The starting design was an 89-residue helical minibinder that laid its first and third helices against the target, a type I restriction modification DNA specificity domain-containing protein from Gammaproteobacteria. Structures were computed rather than measured, as was every verdict on whether a change helped, harmed or maintained binding.

Target sequence: MVPEEWEVVSIGDVAEVKGGKRLPKGYQLTDENTGFPYIRVTDMFDGGVDTASIKFVPRDIAGHIKKYKIGSDDIFITVAGTLGIVGEVPPSLDGANLTENADKLTNIKINKKFLIEVLRSPIVQSIIDAEKTANAQPKLALTRIKGFRIPKPR

Starting design: DDDDDDDDDDDDDRRRRRRLLELLAELSQEIIDLLVRGDPKELKSAVDKALEKFEKRISSNPSDREEFRIYRDRIRSVVKLFLEMREQQ

Here is the predicted structure of the unmutated complex.
């Protein structure tokens, strides 16, 4: 028998998973640079964020959602609308607010490049793809993402 | 419960798609087992054997064959990263 070099862990064992936040009712994003960029699912693509049309949180409500930010060291994953887009935030958007339709993986305890590739791989995407075909408006709960089984080096 | 006898093409595509996704999920589980329990010196060969085994089960539909090819390439990328991380230990 070959000794085990790796183990199966859950995403929740190696990262914190936290959601983004929508704007308070009655407010809209603005094209004016308020200093509070907001990343929407429509800005996300496989691997990254398209910065060309980034919108901003109105200054008078930025404090209401100030806790729901994503950094350049984090990974995002879309969890409503379009499921399963995985990527990173460029340095220019470090500290941007994150849409409620994505989660961030933060305080990552393993190699980030490895984790991104695992999340983009069939190991995770096959589970997400099954969710897409089973429901008309699929969503991924935080607990579902935390529970994804992945291989990890010891 | 209003079934329509004339939507067979859509139903056939849904069933074929579902079977493909189930096969890929089954293969993904086998790859996890290989990554965790396999001999690192033999990992690439073991993964290739698993991929070949499952390729024989994929339908002849060109879309399914292409999706399997993309899956295979992504799995090989993951295996490469695993081996690189072991070299850094």
């Amino acid at each position: 028998m070959v000794p085990e070099e790796w183990e199966v862990v859950s995403i929740g064992d190696v990262a914190e998973v936290k959601g983004g936040k929508r704007l308070p009712k009655g407010y809209q994003l603005t094209d004016e640079n308020t200093g509070f960029p907001y990343i929407r699912v429509t800005d996300m693509f496989d691997g990254g964020v398209d910065t060309a049309s980034i919108k901003f949180v109105p200054r008078d409500i930025a404090g209401h959602i100030k806790k729901y930010k994503i950094g350049s060291d984090d990974i995002f994953i879309t969890v409503a609308g379009t499921l399963g887009i995985v990527g990173e935030v460029p340095p220019s958007l470090d500290g941007a607010n994150l849409t409620e339709n994505a989660d961030k993986l933060t305080n990552i305890k393993i190699n980030k490049k490895f984790l991104i590739e695992v999340l983009r791989s069939p190991i995770v995407q096959s589970i997400i793809d099954a969710e897409k075909t089973a429901n008309a408006q699929p969503k991924l709960a935080l607990t579902r993402i935390k529970g994804f089984r992945i291989p990890k080096p010891r | 419960d209003d079934d329509d006898d004339d939507d067979d093409d859509d139903d056939d595509d849904r069933r074929r798609r579902r079977r493909l996704l189930e096969l890929l999920a089954e293969l993904s589980q086998e790859i996890i087992d290989l990554l965790v329990r396999g001999d690192p010196k033999e990992l690439k060969s073991a993964v290739d054997k698993a991929l070949e085994k499952f390729e024989k089960r994929i339908s002849s539909n060109p879309s399914d064959r292409e999706e399997f090819r993309i899956y295979r390439d992504r799995i090989r990328s993951v295996v490469k990263l695993f081996l690189e991380m072991r070299e850094q230990q």

On the binder's first helix, Ser28 and Ile32 met the target's Ile123, Leu35 touched its Pro151, and Val36 lay on the strand from Trp6 to Val8. On the third helix, Tyr71 and Ile75 rested against target Pro122, while Leu81 and Met85 reached target Phe114. Each round altered the baseline, meaning the best design up to that point.

Round 1 changed binder Ile32 to Val and Ile75 to Val, and computed binding held about level. Each side chain lost a carbon but kept its partner, target Ile123 for Val32 and target Pro122 for Val75. The baseline stayed as it was.

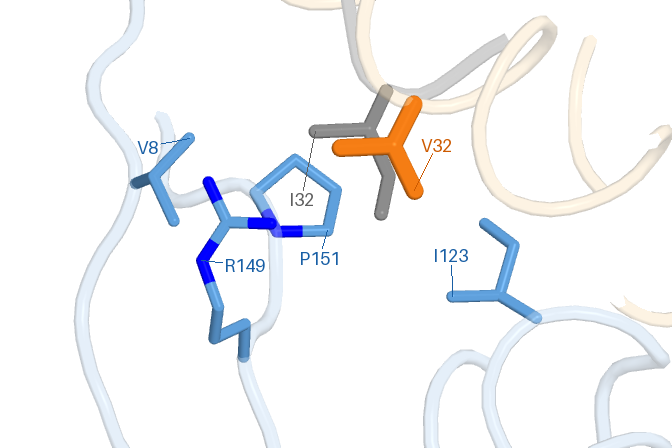
Ile32 to Val near target Val8, Ile123, Arg149 and Pro151, with the old side chain gray, the new one orange and target residues blue. Dashes in these pictures mark polar contacts in a single prediction; the discussion ignores those that don't recur across predictions.

Round 2 changed Ile75 to Glu, and the design was less likely to bind, by the model. It could no longer be placed reliably on the target. Ile and Val had both offered a nonpolar surface to target Pro122, whereas a carboxylate there would probably shed water without finding a partner.

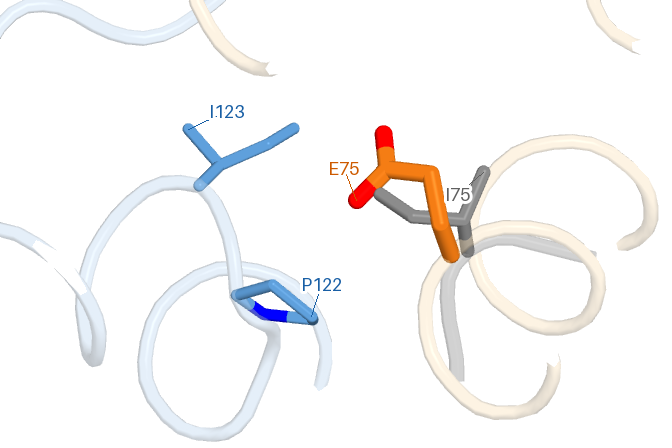
Ile75 to Glu beside target Pro122 and Ile123.

Round 3 tried Leu35 to Tyr, which was inferior by the score. Leucine had sat against target Pro151, but the variant had no dependable bound position. The large, rigid ring may have been hard to accommodate there.

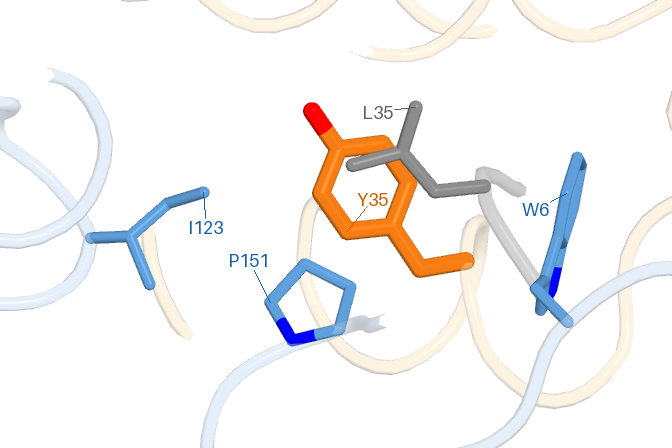
Leu35 to Tyr near target Trp6, Ile123 and Pro151.

Round 4 paired Ser28 to Thr with Tyr71 to Phe, leaving computed binding essentially unchanged. Thr28 lost serine's hydrogen bond to the backbone of target Pro122 and only grazed the nearby residues. Phe71 still lay on that proline, suggesting that the tyrosine hydroxyl was dispensable. Neither change was kept.

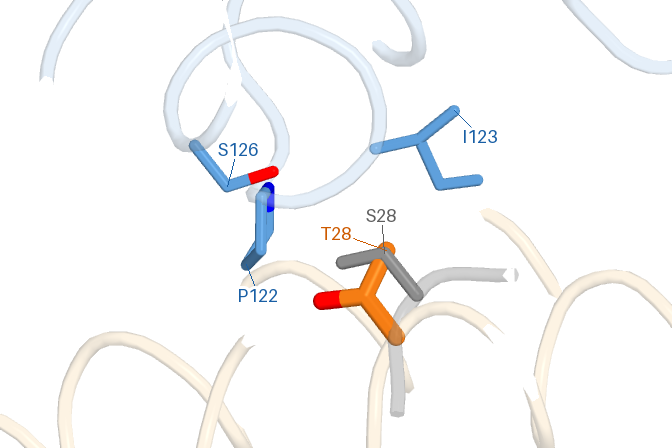
Ser28 to Thr beside target Pro122, Ile123 and Ser126.

In round 5, Ile32 to Leu made computed binding go up. Where isoleucine had touched target Ile123, leucine reached target Pro151, although binder Val36 lost contact with target Trp6. Leucine branches farther from the backbone, which may have suited this nonpolar patch. Leu32 entered the baseline.

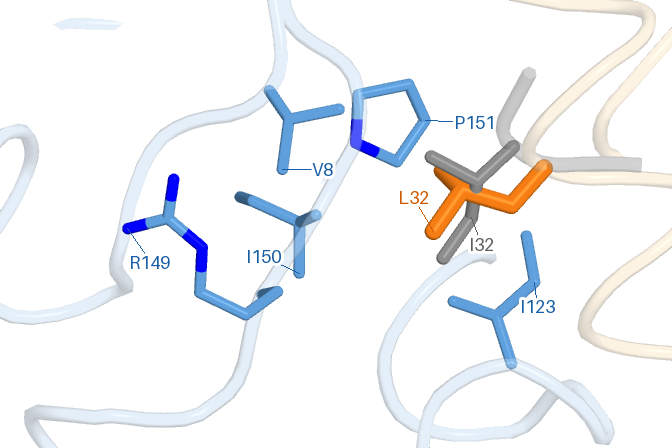
Ile32 to Leu among target Val8, Ile123, Arg149, Ile150 and Pro151.

Round 6 changed Ser60 to Lys, with a result comparable by the score. Neither side chain at this binder loop position made lasting contact with the target, and serine stayed.

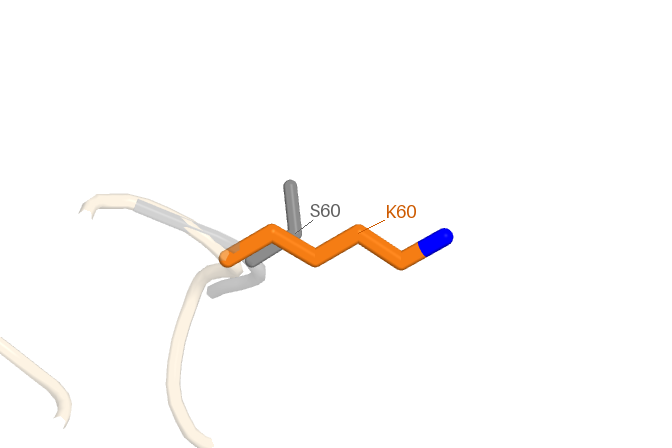
Ser60 to Lys, with no target residue close enough to draw.

Round 7 changed Arg74 to Met, and computed binding went down sharply. In the baseline, this third-helix arginine formed a salt bridge with target Asp46 and a hydrogen bond to the backbone of target Arg120, despite lying near that residue's positive charge. Methionine's side chain can do neither, which may explain why the model found no convincing complex.

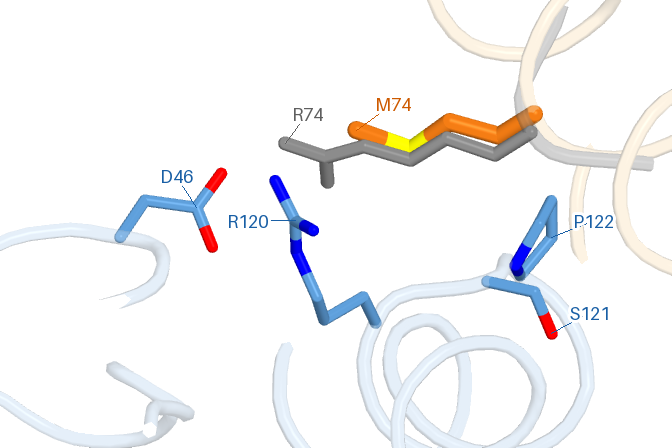
Arg74 to Met, laid onto the earlier design's pose, near target Asp46, Arg120, Ser121 and Pro122.

Round 8 changed Val78 to Phe, and the design became far more likely to bind, by the model. Valine had touched target Glu117 and Val118 from the third helix; the ring now spanned Val118, Ser121 and Ile123, probably filling space that valine had left open. The binder shifted, bringing its Leu21 onto target Ala130 and letting its Ser28 touch target Ile123 and hydrogen-bond to Ser126.

The shift also took binder Leu35 off target Pro151, and moved binder Arg74 out of both its salt bridge and its like-charge encounter. That salt bridge was therefore expendable in the new arrangement. Phe78 was carried forward.

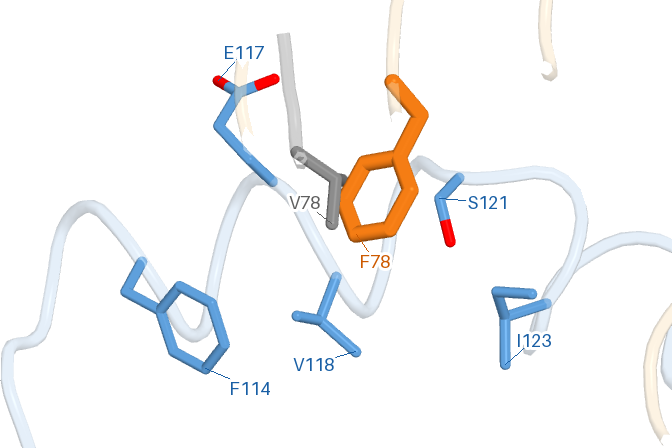
Val78 to Phe near target Phe114, Glu117, Val118, Ser121 and Ile123.

Round 9 tried Gln29 to Phe, and computed binding went down. The ring touched target Ile127, but glutamine's hydrogen bond to target Arg149 disappeared, along with binder Asp33's salt bridge to the same arginine. Nonpolar contact apparently could not repay the loss of these polar links from the first helix.

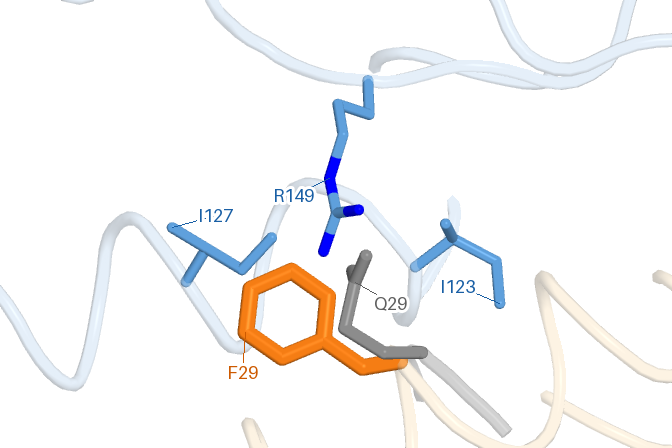
Gln29 to Phe near target Ile123, Ile127 and Arg149.

Round 10 combined Leu81 to Tyr with Met85 to Asp, and the pair was superior by the score. Leu81 had by then touched only target Glu117, whereas tyrosine also reached Phe114. Asp85 merely brushed Phe114, on which methionine had rested, and binder Ser28 lost contact with target Ile123. The new ring may have taken over from methionine, but neither change was tested alone. Both joined the baseline.

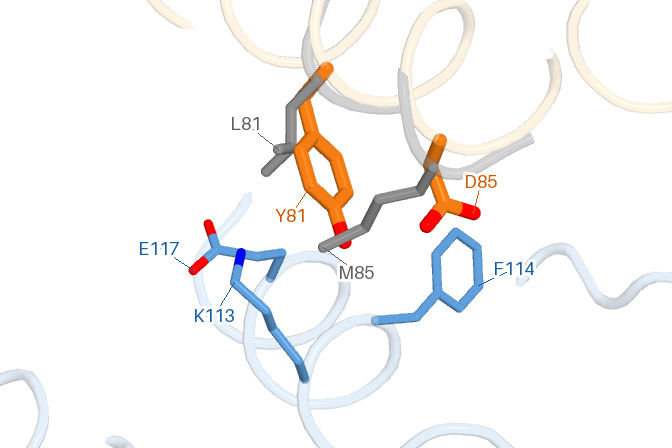
Leu81 to Tyr and Met85 to Asp near target Lys113, Phe114 and Glu117.

In round 11, Phe78 to Arg made the design much less likely to bind, by the model. No trustworthy placement emerged. The ring had covered target Val118, Ser121 and Ile123, a largely nonpolar surface where burying a charge would presumably be costly.

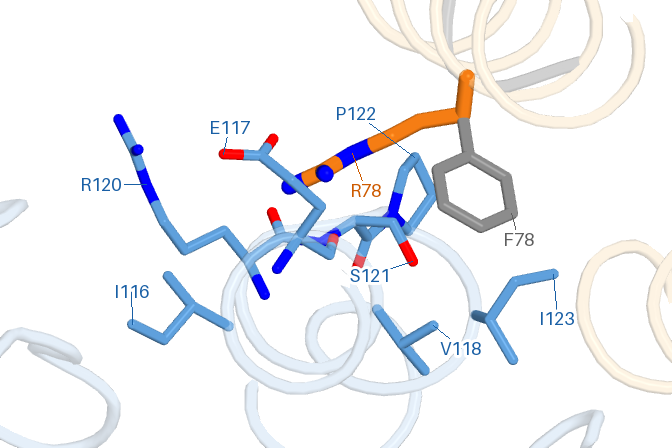
Phe78 to Arg, laid onto the earlier design's pose, near target Glu117, Val118, Ser121 and Ile123.

Round 12 changed Asp12 to Gln, and computed binding scarcely moved. This position early in the first helix had no consistent target partner with or without its charge, and the baseline kept aspartate.

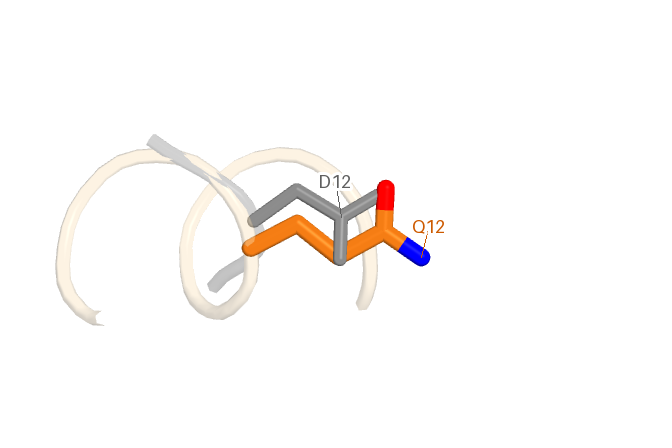
Asp12 to Gln, with no target residue near enough to show.

Round 13 changed Glu55 to Ala, which was about equal by the score. Both residues, on the binder's second helix, lacked persistent contact with the target, so the baseline stood.

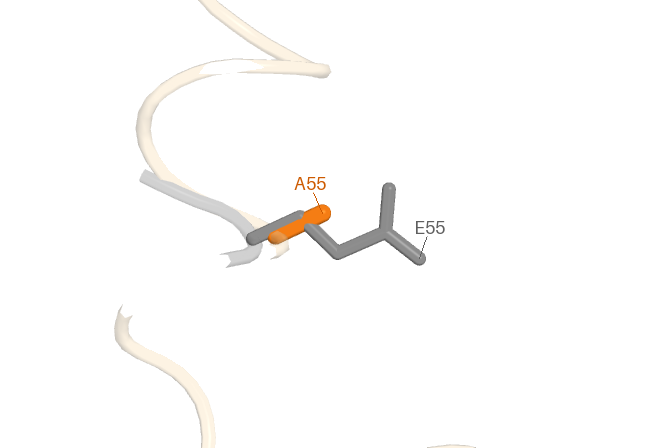
Glu55 to Ala, with no target residue within drawing range.

Round 14 changed Leu32 to Val, and computed binding went down. Leucine by now nestled among target Val8, Ile123, Arg149, Ile150 and Pro151, of which valine retained only Val8 and Ile123. Binder Ser28 regained target Ile123, but binder Leu35 lost it, and binder Ala25 left target Ser126. Valine had looked adequate in round 1 against isoleucine, but seemed too short to match leucine's reach.

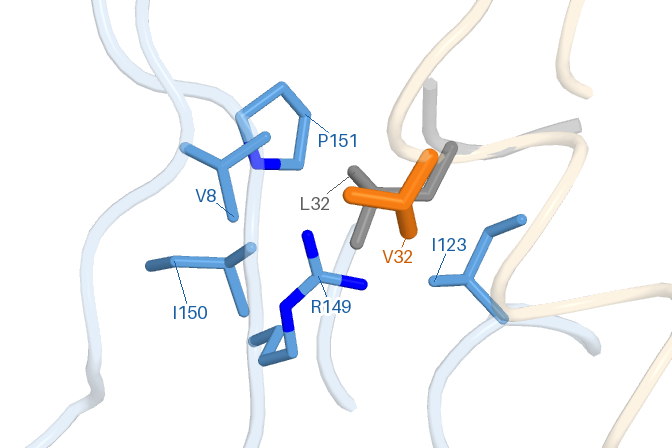
Leu32 to Val among target Val8, Ile123, Arg149, Ile150 and Pro151.

Round 15 combined Asp33 to Asn with Phe78 to Leu, and the result was far inferior by the score. Neutral Asn33 lost the salt bridge to target Arg149 and found no stable replacement. Leu78 kept target Ser121 and Ile123 but missed Val118, and binder Leu35 slipped off Ile123. This round alone could not divide the loss between the changes.

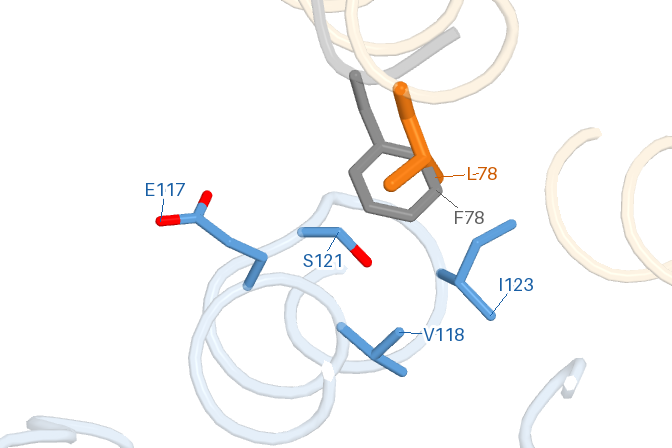
Phe78 to Leu near target Glu117, Val118, Ser121 and Ile123.

Round 16 changed Tyr71 to Lys and Tyr81 to Lys, and computed binding fell steeply. The rings had lain against target Pro122 and against Phe114 and Glu117, respectively; without them, the binder's position became uncertain. Flexible, charged lysines are probably poor substitutes for those flat surfaces, though either change might have caused most of the drop.

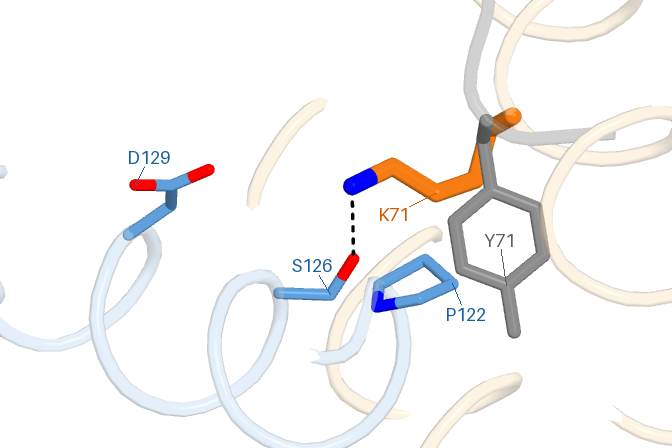
Tyr71 to Lys near target Pro122, Ser126 and Asp129.

Round 17 paired Leu21 to Val with Leu35 to Phe, leaving the design far less likely to bind, by the model. Val21 kept target Asp129 and Ala130 and added Thr133. Phe35 traded target Ile123 for Trp6 and Pro151, and binder Phe78 also reached Pro151. Meanwhile, binder Leu32 lost target Ile123, and binder Val36 lost Trp6 and Pro151. A ring at 35 may have displaced its neighbors, which would fit round 3, but Val21's share remained unknown.

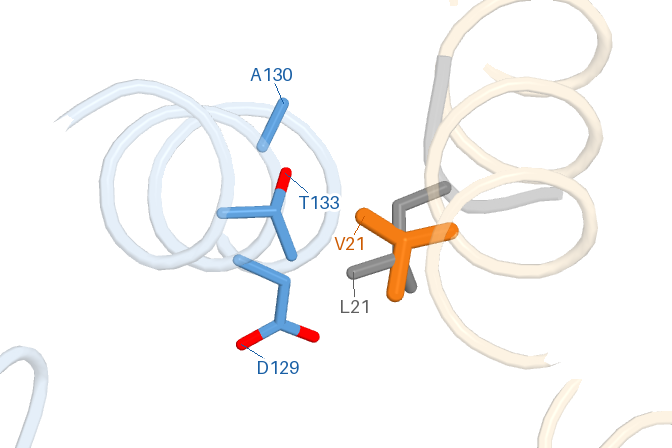
Leu21 to Val near target Asp129, Ala130 and Thr133.

Round 18 tried Phe78 to Leu alone, and computed binding went down markedly. Target Val118 again dropped out of reach. Binder Leu21 gained target Thr133, but binder Arg18 lost its hydrogen bond to that residue's backbone, Leu35 left target Ile123, and Tyr81 left target Glu117. The ring seemingly helped seat both helices. This change sufficed for a large loss, so round 15 did not establish the value of Asp33.

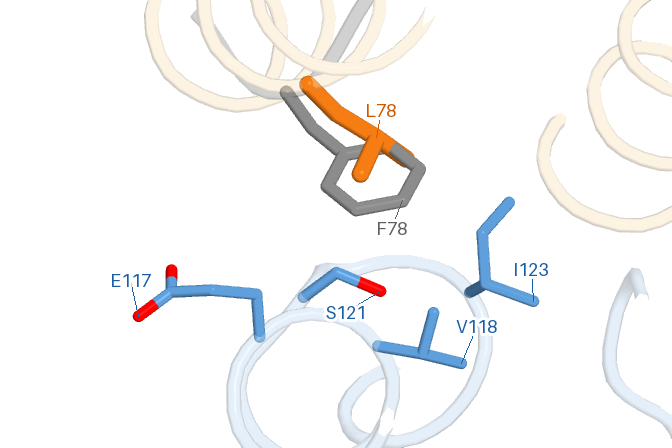
Phe78 to Leu on its own, beside target Glu117, Val118, Ser121 and Ile123.

The best design overall came from round 10 and carried Ile32 to Leu, Val78 to Phe, Leu81 to Tyr and Met85 to Asp. Its predicted binding was far better than the starting design's, and its interface was modelled with confidence.

Final design: DDDDDDDDDDDDDRRRRRRLLELLAELSQEILDLLVRGDPKELKSAVDKALEKFEKRISSNPSDREEFRIYRDRIRSFVKYFLEDREQQ

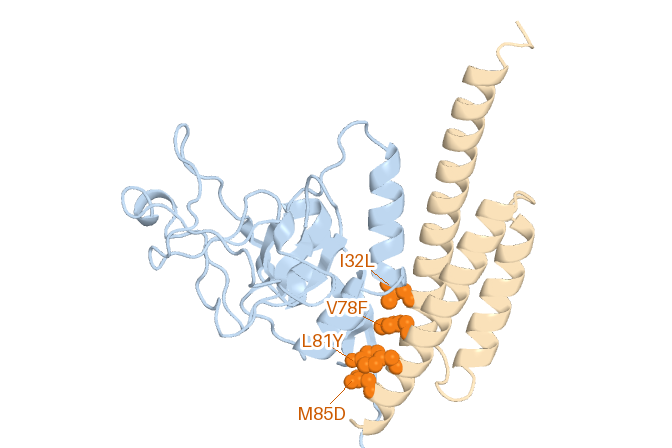
The whole final complex, with the target pale blue, the binder pale orange and side chains that differ from the start as orange spheres.

For this target, the predictions favored a nonpolar core built on binder Phe78, spanning target Val118, Ser121 and Ile123, and binder Leu32, reaching from target Val8 to Pro151. Around it, they favored leucine at binder position 35, a ring at 71 and a small aliphatic residue at 75 against target Pro122, and Tyr81 by target Phe114, in company with Asp85. The preferred polar links were binder Arg74 to the backbone of target Arg120, and binder Gln29, possibly helped by Asp33, to target Arg149.

The predictions argued against charge at 75 or 78, lysines replacing both tyrosines, smaller side chains at 32 or 78, rings at 29 or 35, and methionine at 74. The changes tried away from the interface, at 12, 55 and 60, offered no appreciable computed gain.